# An antibody Fv against a DUF2190 family protein

The target is a DUF2190 family protein: MAKNQRYTHNRHISLTAPAGGAVSGNPYKIGQYVGVAQTSAAAGEKFTLWLDGSYDLTVTGTLTEGQAVYITGANALTATATGNYPFGVANAAKGTGSGVVEVAPFGKITNTAAL

The starting Fv, numbered sequentially along each chain: VH: QVQLQESGPGLVAPSQSLSITCTVSGFSLTDKTVNWVRQPPGKGLEWLGMIYSHGNPLYNSALKSRLSISKDNSKSQVFLKMNSLHTDDTARYYCARSFIVGMAYWGQGTTVTVSS VL: DIVLTQSPASLSASVGETVTITCRASGNIGKYLAWYQQKQGKSPQLLVYYADNLKDGVPSRFSGSGSGTQYSLKINSLQPDDFGSYYCQHTHSSYTFGGGTKLEIK

Predicted structure:
């Protein structure tokens, strides 16, 4: 074990809530982190983001099992890749429109919007 | 227990600068975000800006060129400065502490009149 | 910047009636919307946060709803203490208030 190790696992992290605030159970992209808020906080205050696991989340658009899910600049989840950032994968299929589906976040991403 | 109290000049001449102090108690400014809001007489609420717990401000884009928000954590004070005052800047000025979404704790406000 | 259009601008109602105030955003604000009550001469009070969460201590006759660009505040069975001004506010990007709704006794 390296002497400079802070944590053995990084499944969750304390981050600064975005300008709109953070609401527990919602998806967020904070820099290169993507995940689901465990706690709620006002904008500029610390909250806990879970980087792994899977969550029942609202996603717009048609999904097949294993398909990539993307996050918008407004922290909304979508099947649409172009102009949005990778968020995670759908653990089940979903029909058209907006609806709940199980999503597993990537945790950390390259911060490159999909073309 | 949580309290915010505004202190301002009352009367200010046009073209001068406004300085208002928000003194807080019952919480630490290192933990909480504080907002500034104004209300002209008989009119609605206008958000002016906020200062995050970590010290960075965010401003109303329409007023950004005239606004400065800062704080002193050790004195439990948040400061609003507005330059180049007009008579339209006459309002009651509030400070308010952020909640998850919105603002849950408000000061009583202080009235500032901009007049010759 | 996202603009909030609040309607109606004024409303007259009797004690015991149910009223609905609406707030329309010029773009999707993702439920990052709060509702406030302001009584004459007083500071605003937070009623609802995140579109539909009731702030602790607020009577259950108040309720918020909506998503995307359309939001509403409903007040069931109006009480004398409910008359005053109501404001919506988004926190999506900048913190813009709606124009307000004055609720008056009929």
């Amino acid at each position: 074990m390296a002497k400079n190790q802070r944590y053995t696992h990084n499944r969750h992290i304390s981050l600064t809530a975005p300008a709109g605030g953070a609401v527990s159970g919602n998806p967020y992209k904070i820099g290169q982190y993507v995940g689901v808020a465990q706690t709620s906080a006002a904008a500029g205050e610390k909250f806990t983001l879970w980087l792994d696991g899977s969550y029942d989340l609202t996603v717009t658009g048609t999904l097949t099992e294993g398909q990539a899910v993307y996050i918008t600049g407004a922290n909304a989840l979508t099947a649409t890749a172009t102009g949005n950032y990778p968020f995670g994968v759908a653990n089940a299929a979903k029909g058209t429109g907006s609806g709940v589906v199980e999503v597993a976040p990537f945790g950390k991403i390259t911060n490159t919007a999909a073309l | 227990q949580v309290q915010l109290q505004e202190s301002g000049p009352g009367l200010v001449a046009p073209s001068q600068s406004l300085s208002i102090t928000c003194t807080v108690s019952g919480f630490s400014l290192t933990d909480k975000t504080v907002n500034w809001v104004r209300q002209p007489p008989g009119k609605g609420l206008e958000w002016l800006g906020m200062i995050y717990s970590h010290g960075n401000p965010l401003y109303n884009s329409a007023l950004k060129s005239r606004l400065s928000i800062s704080k002193d954590n050790s004195k439990s004070q948040v400061f609003l400065k507005m330059n180049s005052l007009h008579t339209d800047d006459t309002a009651r000025y509030y400070c308010a502490r952020s909640f998850i979404v919105g603002m849950a704790y408000w000061g009583q406000g202080t009235t500032v009149t901009v007049s010759s | 910047d996202i603009v909030l259009t609040q309607s109606p601008a004024s409303l007259s109602a009797s004690v015991g009636e149910t009223v609905t105030i609406t707030c329309r955003a010029s773009g999707n604000i993702g439920k990052y919307l709060a509702w406030y009550q302001q009584k004459q001469g007083k500071s605003p009070q937070l009623l609802v946060y995140y579109a539909d969460n009731l702030k602790d201590g607020v009577p259950s006759r108040f309720s918020g709803s909506g998503s995307g660009t359309q939001y509403s505040l409903k007040i069931n069975s109006l009480q004398p203490d409910d008359f005053g001004s109501y404001y919506c506010q988004h926190t999506h990007s900048s913190y813009t208030f709606g124009g307000g709704t004055k609720l008056e006794i009929k």

All structures and outcomes here are computed predictions, and no binding has been measured.

## The VL loops and the contacts around target Ser40

The predicted affinity conferred by VL Lys31 to Arg roughly equals that of the starting design, which remains the incumbent. Neither side chain makes a lasting contact with the target from this CDR-L1 position, and the positive charge is conserved.

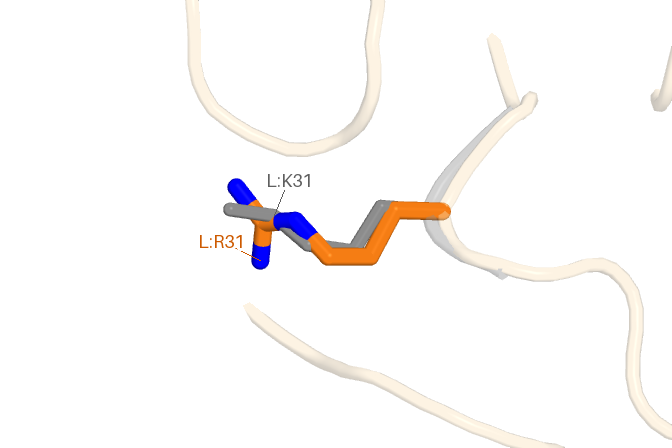
VL Lys31 to Arg, with the old side chain gray and the new one orange; target residues, blue in other close-ups, are too distant to appear. The close-ups each come from a single predicted structure, whose polar contacts are dashed; the text goes by what most predictions agree on, which may be fewer bonds.

The modelled grip of the mutant combining VH Ile100 to Val with VL Tyr32 to Leu loosens. In the incumbent, Ile100 of CDR-H3 rests on target Ser40, while Tyr32 lies against target Gly20 and Tyr28 and hydrogen-bonds to the latter. Valine shortens the reach, and leucine has neither ring nor hydroxyl. The mutant cannot be placed reliably, and either loss could be responsible.

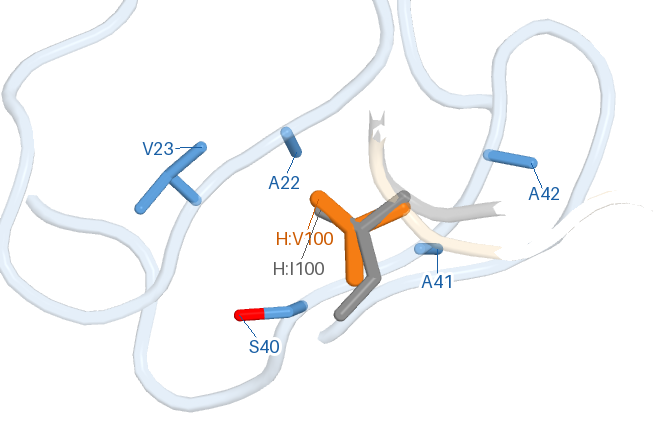
VH Ile100 to Val, beside target Val23, Ser40 and Ala42.

As a result of VH Ser53 to Asp and VL Tyr32 to Asp, predicted affinity decreases sharply. Ser53 in CDR-H2 hydrogen-bonds to the backbone of target Gly44, and aspartate cannot replace a hydroxyl as a donor. The Tyr32 ring goes too. Carboxylates probably suit these uncharged patches poorly, but no dependable pose emerges, and the two effects cannot be separated.

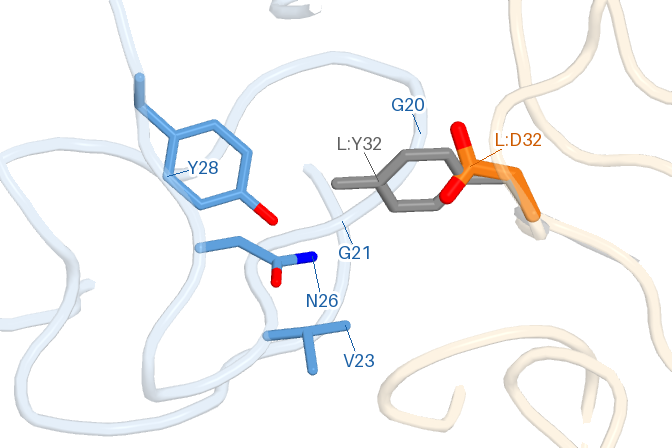
VL Tyr32 to Asp, laid onto the earlier design's pose, with target Gly20, Val23 and Tyr28.

With VL His92 to Tyr, the binder is predicted to perform like the incumbent. Both rings lean on target Ala74 from CDR-L3, so the larger one seems to add nothing, and histidine stays.

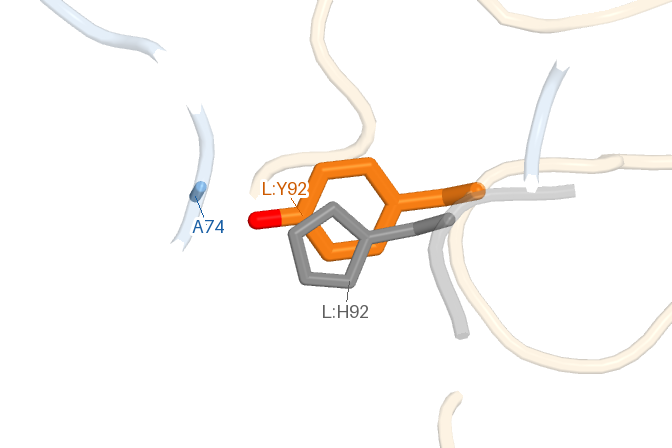
VL His92 to Tyr, next to target Ala74.

For the binder carrying VH Ile100 to Lys, the computed association is disfavored relative to the incumbent. Lysine still lies against target Ser40, and VH Lys32 even gains contact with target Glu45, so the contacts alone do not explain the drop. Possibly the new charge sits at the interface without a partner.

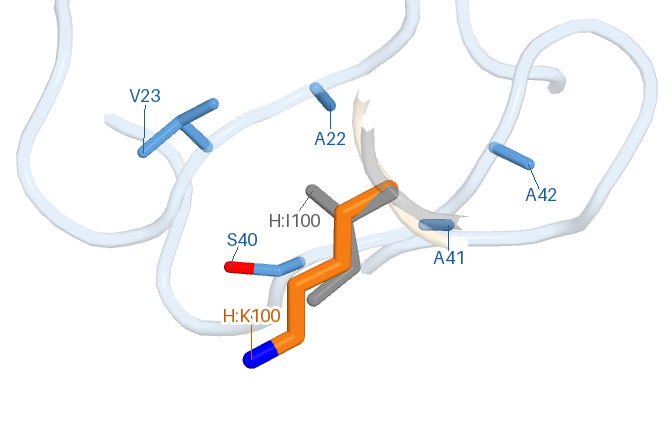
VH Ile100 to Lys, with target Val23, Ser40 and Ala41.

## VH against target Ala42 to Glu45, and the neighboring surface

The affinity expected from VH Thr33 to Val with VL Tyr50 to Pro trails far behind the incumbent's. Thr33 in CDR-H1 hydrogen-bonds to the backbone of target Ala43 and, through its own backbone, to target Glu45. Tyr50 in CDR-L2 covers target Val23 and hydrogen-bonds to target Asn26. The substitutions remove both hydroxyls, and proline may also distort its loop, though the mutant's placement is too uncertain to tell.

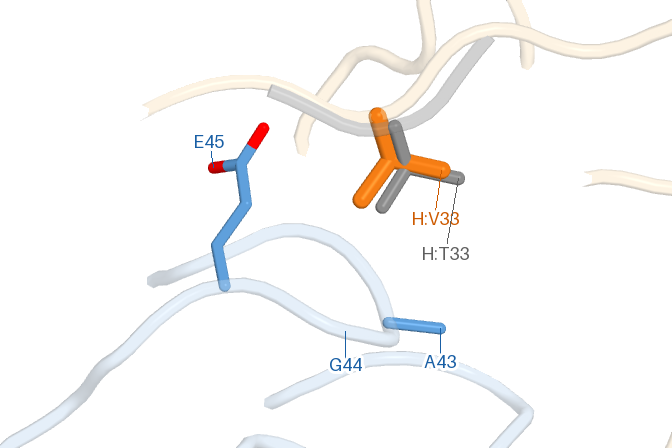
VH Thr33 to Val, with target Ala43, Gly44 and Glu45.

The predicted grip of the VH Lys32 to Arg mutant neither tightens nor loosens appreciably. Lysine only grazes target Glu45, whereas arginine packs against it and forms a salt bridge, and VH Tyr52 picks up target Ala19. However, the VH Thr33 backbone bond to Glu45 disappears, as does the packing of VL Tyr32 on target Gly20. The gains and losses appear to cancel, and lysine is kept.

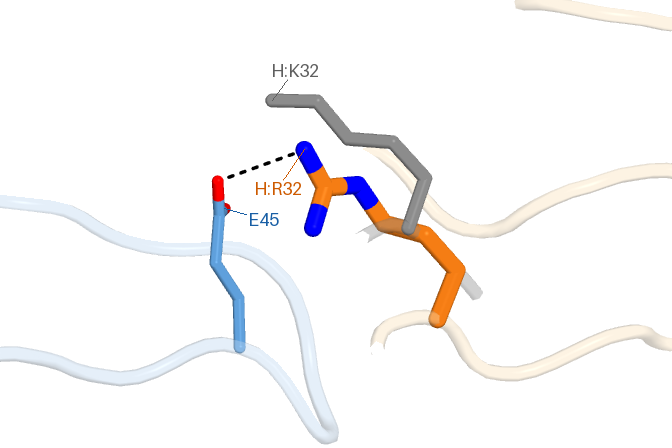
VH Lys32 to Arg, beside target Glu45.

As a result of VH Ser98 to Tyr, computed affinity decreases steeply. This small CDR-H3 residue just brushes target Ala42. The mutant has no convincing docked arrangement, and a plausible reading is that there is no room for a ring.

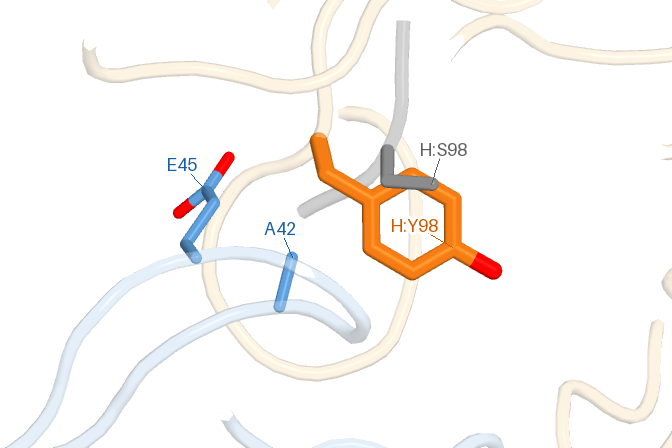
VH Ser98 to Tyr, with target Ala42 and Glu45.

With VH Val101 to Phe, the binder is predicted to underperform the incumbent by a wide margin. Valine makes only glancing contact with target Gly20 and Val23, and with phenylalanine the pose becomes uncertain. As at VH position 98, light contact may reflect a close fit with little space to fill.

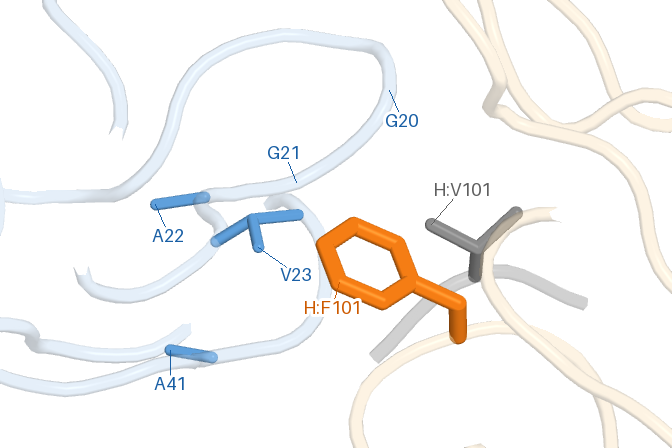
VH Val101 to Phe, with target Gly20, Val23 and Ala41.

For the binder carrying VH Thr33 to Ile, the modelled association is strongly disfavored. Isoleucine keeps threonine's branching but adds bulk and cannot make its side-chain hydrogen bond to the backbone of target Ala43. There is no trustworthy pose to inspect, but this substitution stands alone, and the missing hydroxyl would also fit the earlier result with valine here.

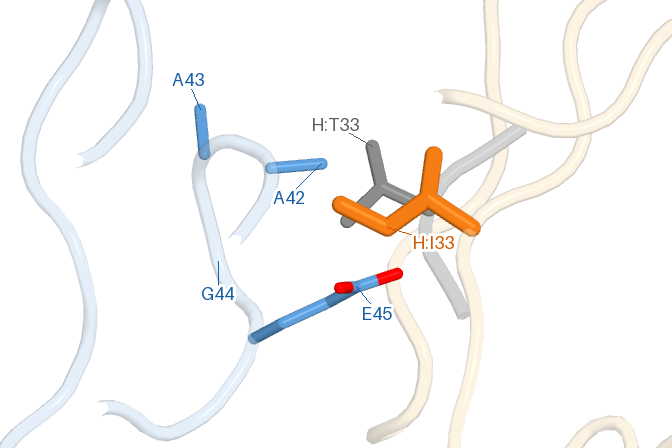
VH Thr33 to Ile, with target Ala42 through Glu45.

## The VL edge at target Ala74, and CDR-H3

The predicted affinity conferred by VL Gly30 to Tyr exceeds that of the incumbent. Glycine has no persistent target contact, while the tyrosine reaches from CDR-L1 to target Ala74, and this added packing probably supplies the gain. VL Tyr95 also shifts its hydrogen bond from the backbone of target Ala19 to that of Gly20. This mutant becomes the incumbent.

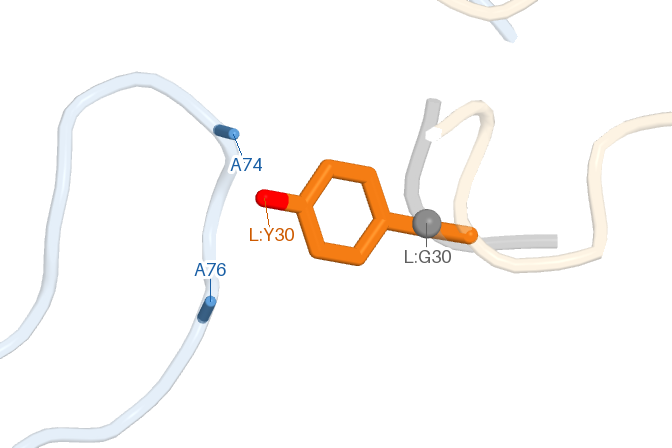
VL Gly30 to Tyr, with target Ala74 and Ala76.

The computed grip of the mutant pairing VH Ile100 to Lys with VL His92 to Tyr loosens relative to that new incumbent. The positions keep their respective contacts with target Ser40 and Ala74. Given how each substitution behaves alone, the lysine is the likelier cause.

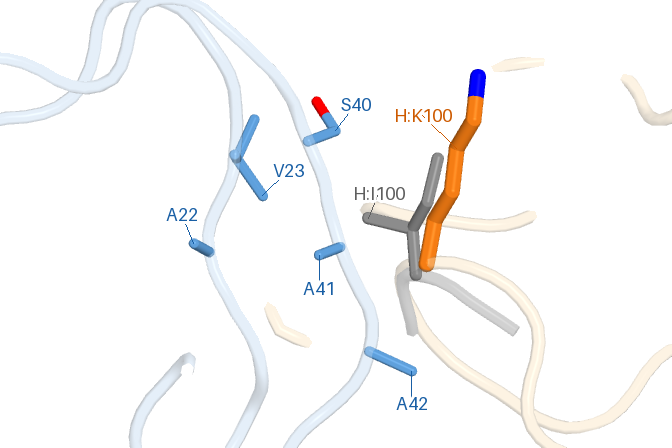
VH Ile100 to Lys, near target Ala22, Val23 and Ser40.

## CDR-H2 at target Gly44 and the loops around target Val23

As a result of VH Tyr52 to Val and VL Lys31 to Arg, predicted affinity holds. Tyr52 spans target Ala43 and Gly44, valine reaches only Gly44, and VL position 31 still has no stable contact. The ring looks dispensable, although neither substitution is carried forward.

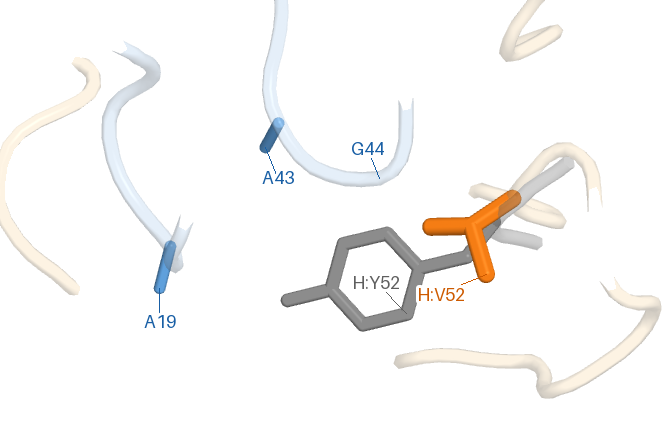
VH Tyr52 to Val, with target Ala19, Ala43 and Gly44.

With VH Tyr52 to Met, the binder is predicted to outperform the incumbent, and it takes its place. Like valine, methionine keeps target Gly44 and gives up Ala43, so the contacts do not account for the gain. A flexible, unbranched chain may fit these small residues more comfortably than either a rigid ring or a short branch.

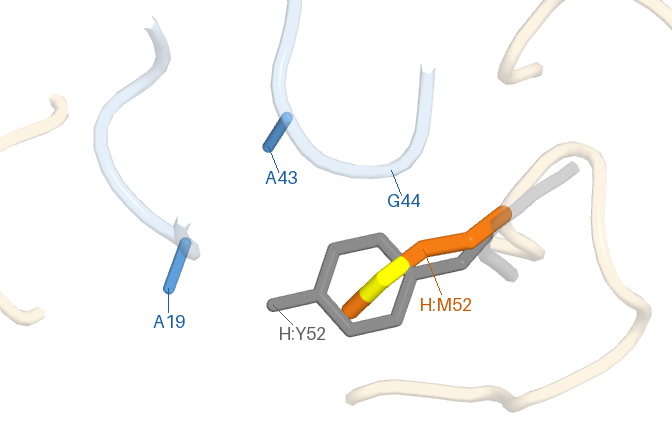
VH Tyr52 to Met, with target Ala19, Ala43 and Gly44.

For the binder carrying VH Met52 to Val and VL Tyr50 to Asp, the predicted association is heavily disfavored relative to the incumbent. It gives up the methionine on target Gly44 and puts a charge where tyrosine meets target Val23 and Asn26. No clear pose results. Since valine at VH position 52 is tolerated earlier, an unpartnered aspartate may add to the cost, but this mutant does not isolate it.

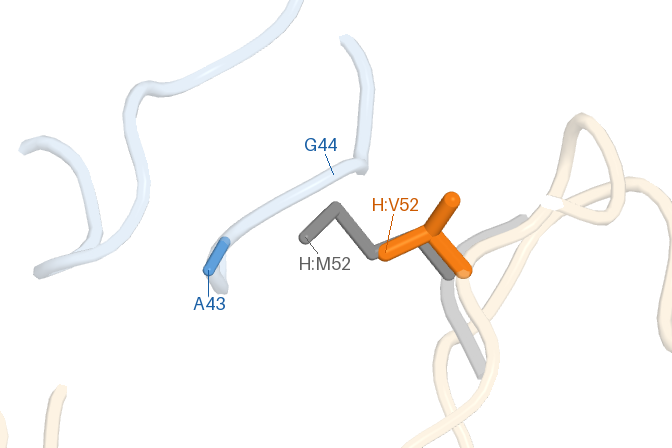
VH Met52 to Val, laid onto the earlier design's pose, with target Ala43 and Gly44.

The computed affinity conferred by VH Ile100 to Lys with VL Tyr50 to Asp exceeds the incumbent's, and both substitutions are kept. Lys100 retains the packing on target Ser40 and adds a hydrogen bond to its backbone. Asp50 still touches target Val23 but hydrogen-bonds to Ser40 in place of Asn26. Elsewhere, VH Met50 and Met52 settle onto target Ala43, the VL Tyr30 backbone bonds to target Asn26, and VL Tyr30 and His92 leave target Ala74.

Until now, each substitution has appeared only in mutants predicted to bind less well. Here opposite charges converge on the same serine, which suggests that they compensate for each other, so the credit belongs to the pair.

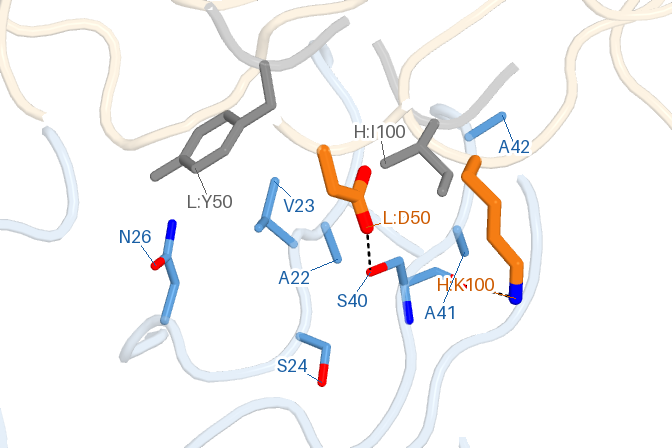
VH Ile100 to Lys and VL Tyr50 to Asp, with target Val23, Asn26 and Ser40.

## The whole interface

The best design carries VH Tyr52 to Met, VH Ile100 to Lys, VL Gly30 to Tyr and VL Tyr50 to Asp. It is predicted to bind far better than the starting Fv, with a confidently modelled interface.

Its sequence: VH: QVQLQESGPGLVAPSQSLSITCTVSGFSLTDKTVNWVRQPPGKGLEWLGMIMSHGNPLYNSALKSRLSISKDNSKSQVFLKMNSLHTDDTARYYCARSFKVGMAYWGQGTTVTVSS VL: DIVLTQSPASLSASVGETVTITCRASGNIYKYLAWYQQKQGKSPQLLVYDADNLKDGVPSRFSGSGSGTQYSLKINSLQPDDFGSYYCQHTHSSYTFGGGTKLEIK

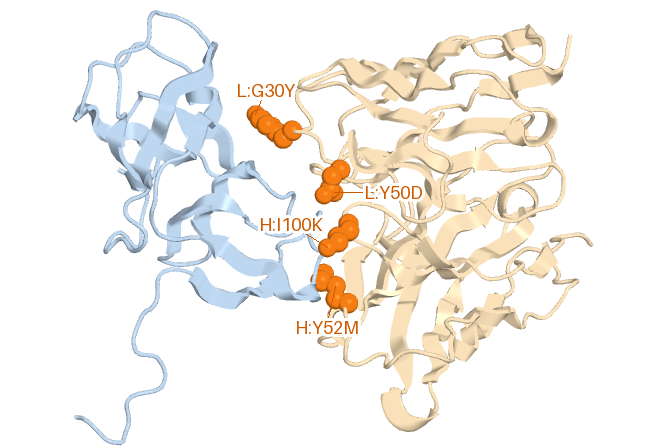
The final complex, with the target pale blue, the binder pale orange and the side chains that differ from the start as orange spheres.

The predictions favor a binder that fits closely over this target's small residues and hydrogen-bonds to their exposed backbone. At target Ala43 to Glu45, that means small hydroxyl side chains at VH Thr33 and probably Ser53, with flexible, nonpolar VH Met52 packing alongside Met50 and His54. Around target Gly20, VL Thr91 and Tyr95 join VL Tyr32, whose ring and hydroxyl also engage target Tyr28 and seem worth keeping, although it is never replaced alone. Tyrosine is preferred to glycine at VL position 30, where it ends up against target Ala76. At target Ser40, VH Lys100 and VL Asp50 are favored together.

The same predictions argue against introducing either of those charges without the other, putting a purely nonpolar side chain at VH position 33, or placing large aromatic rings at VH positions 98 and 101.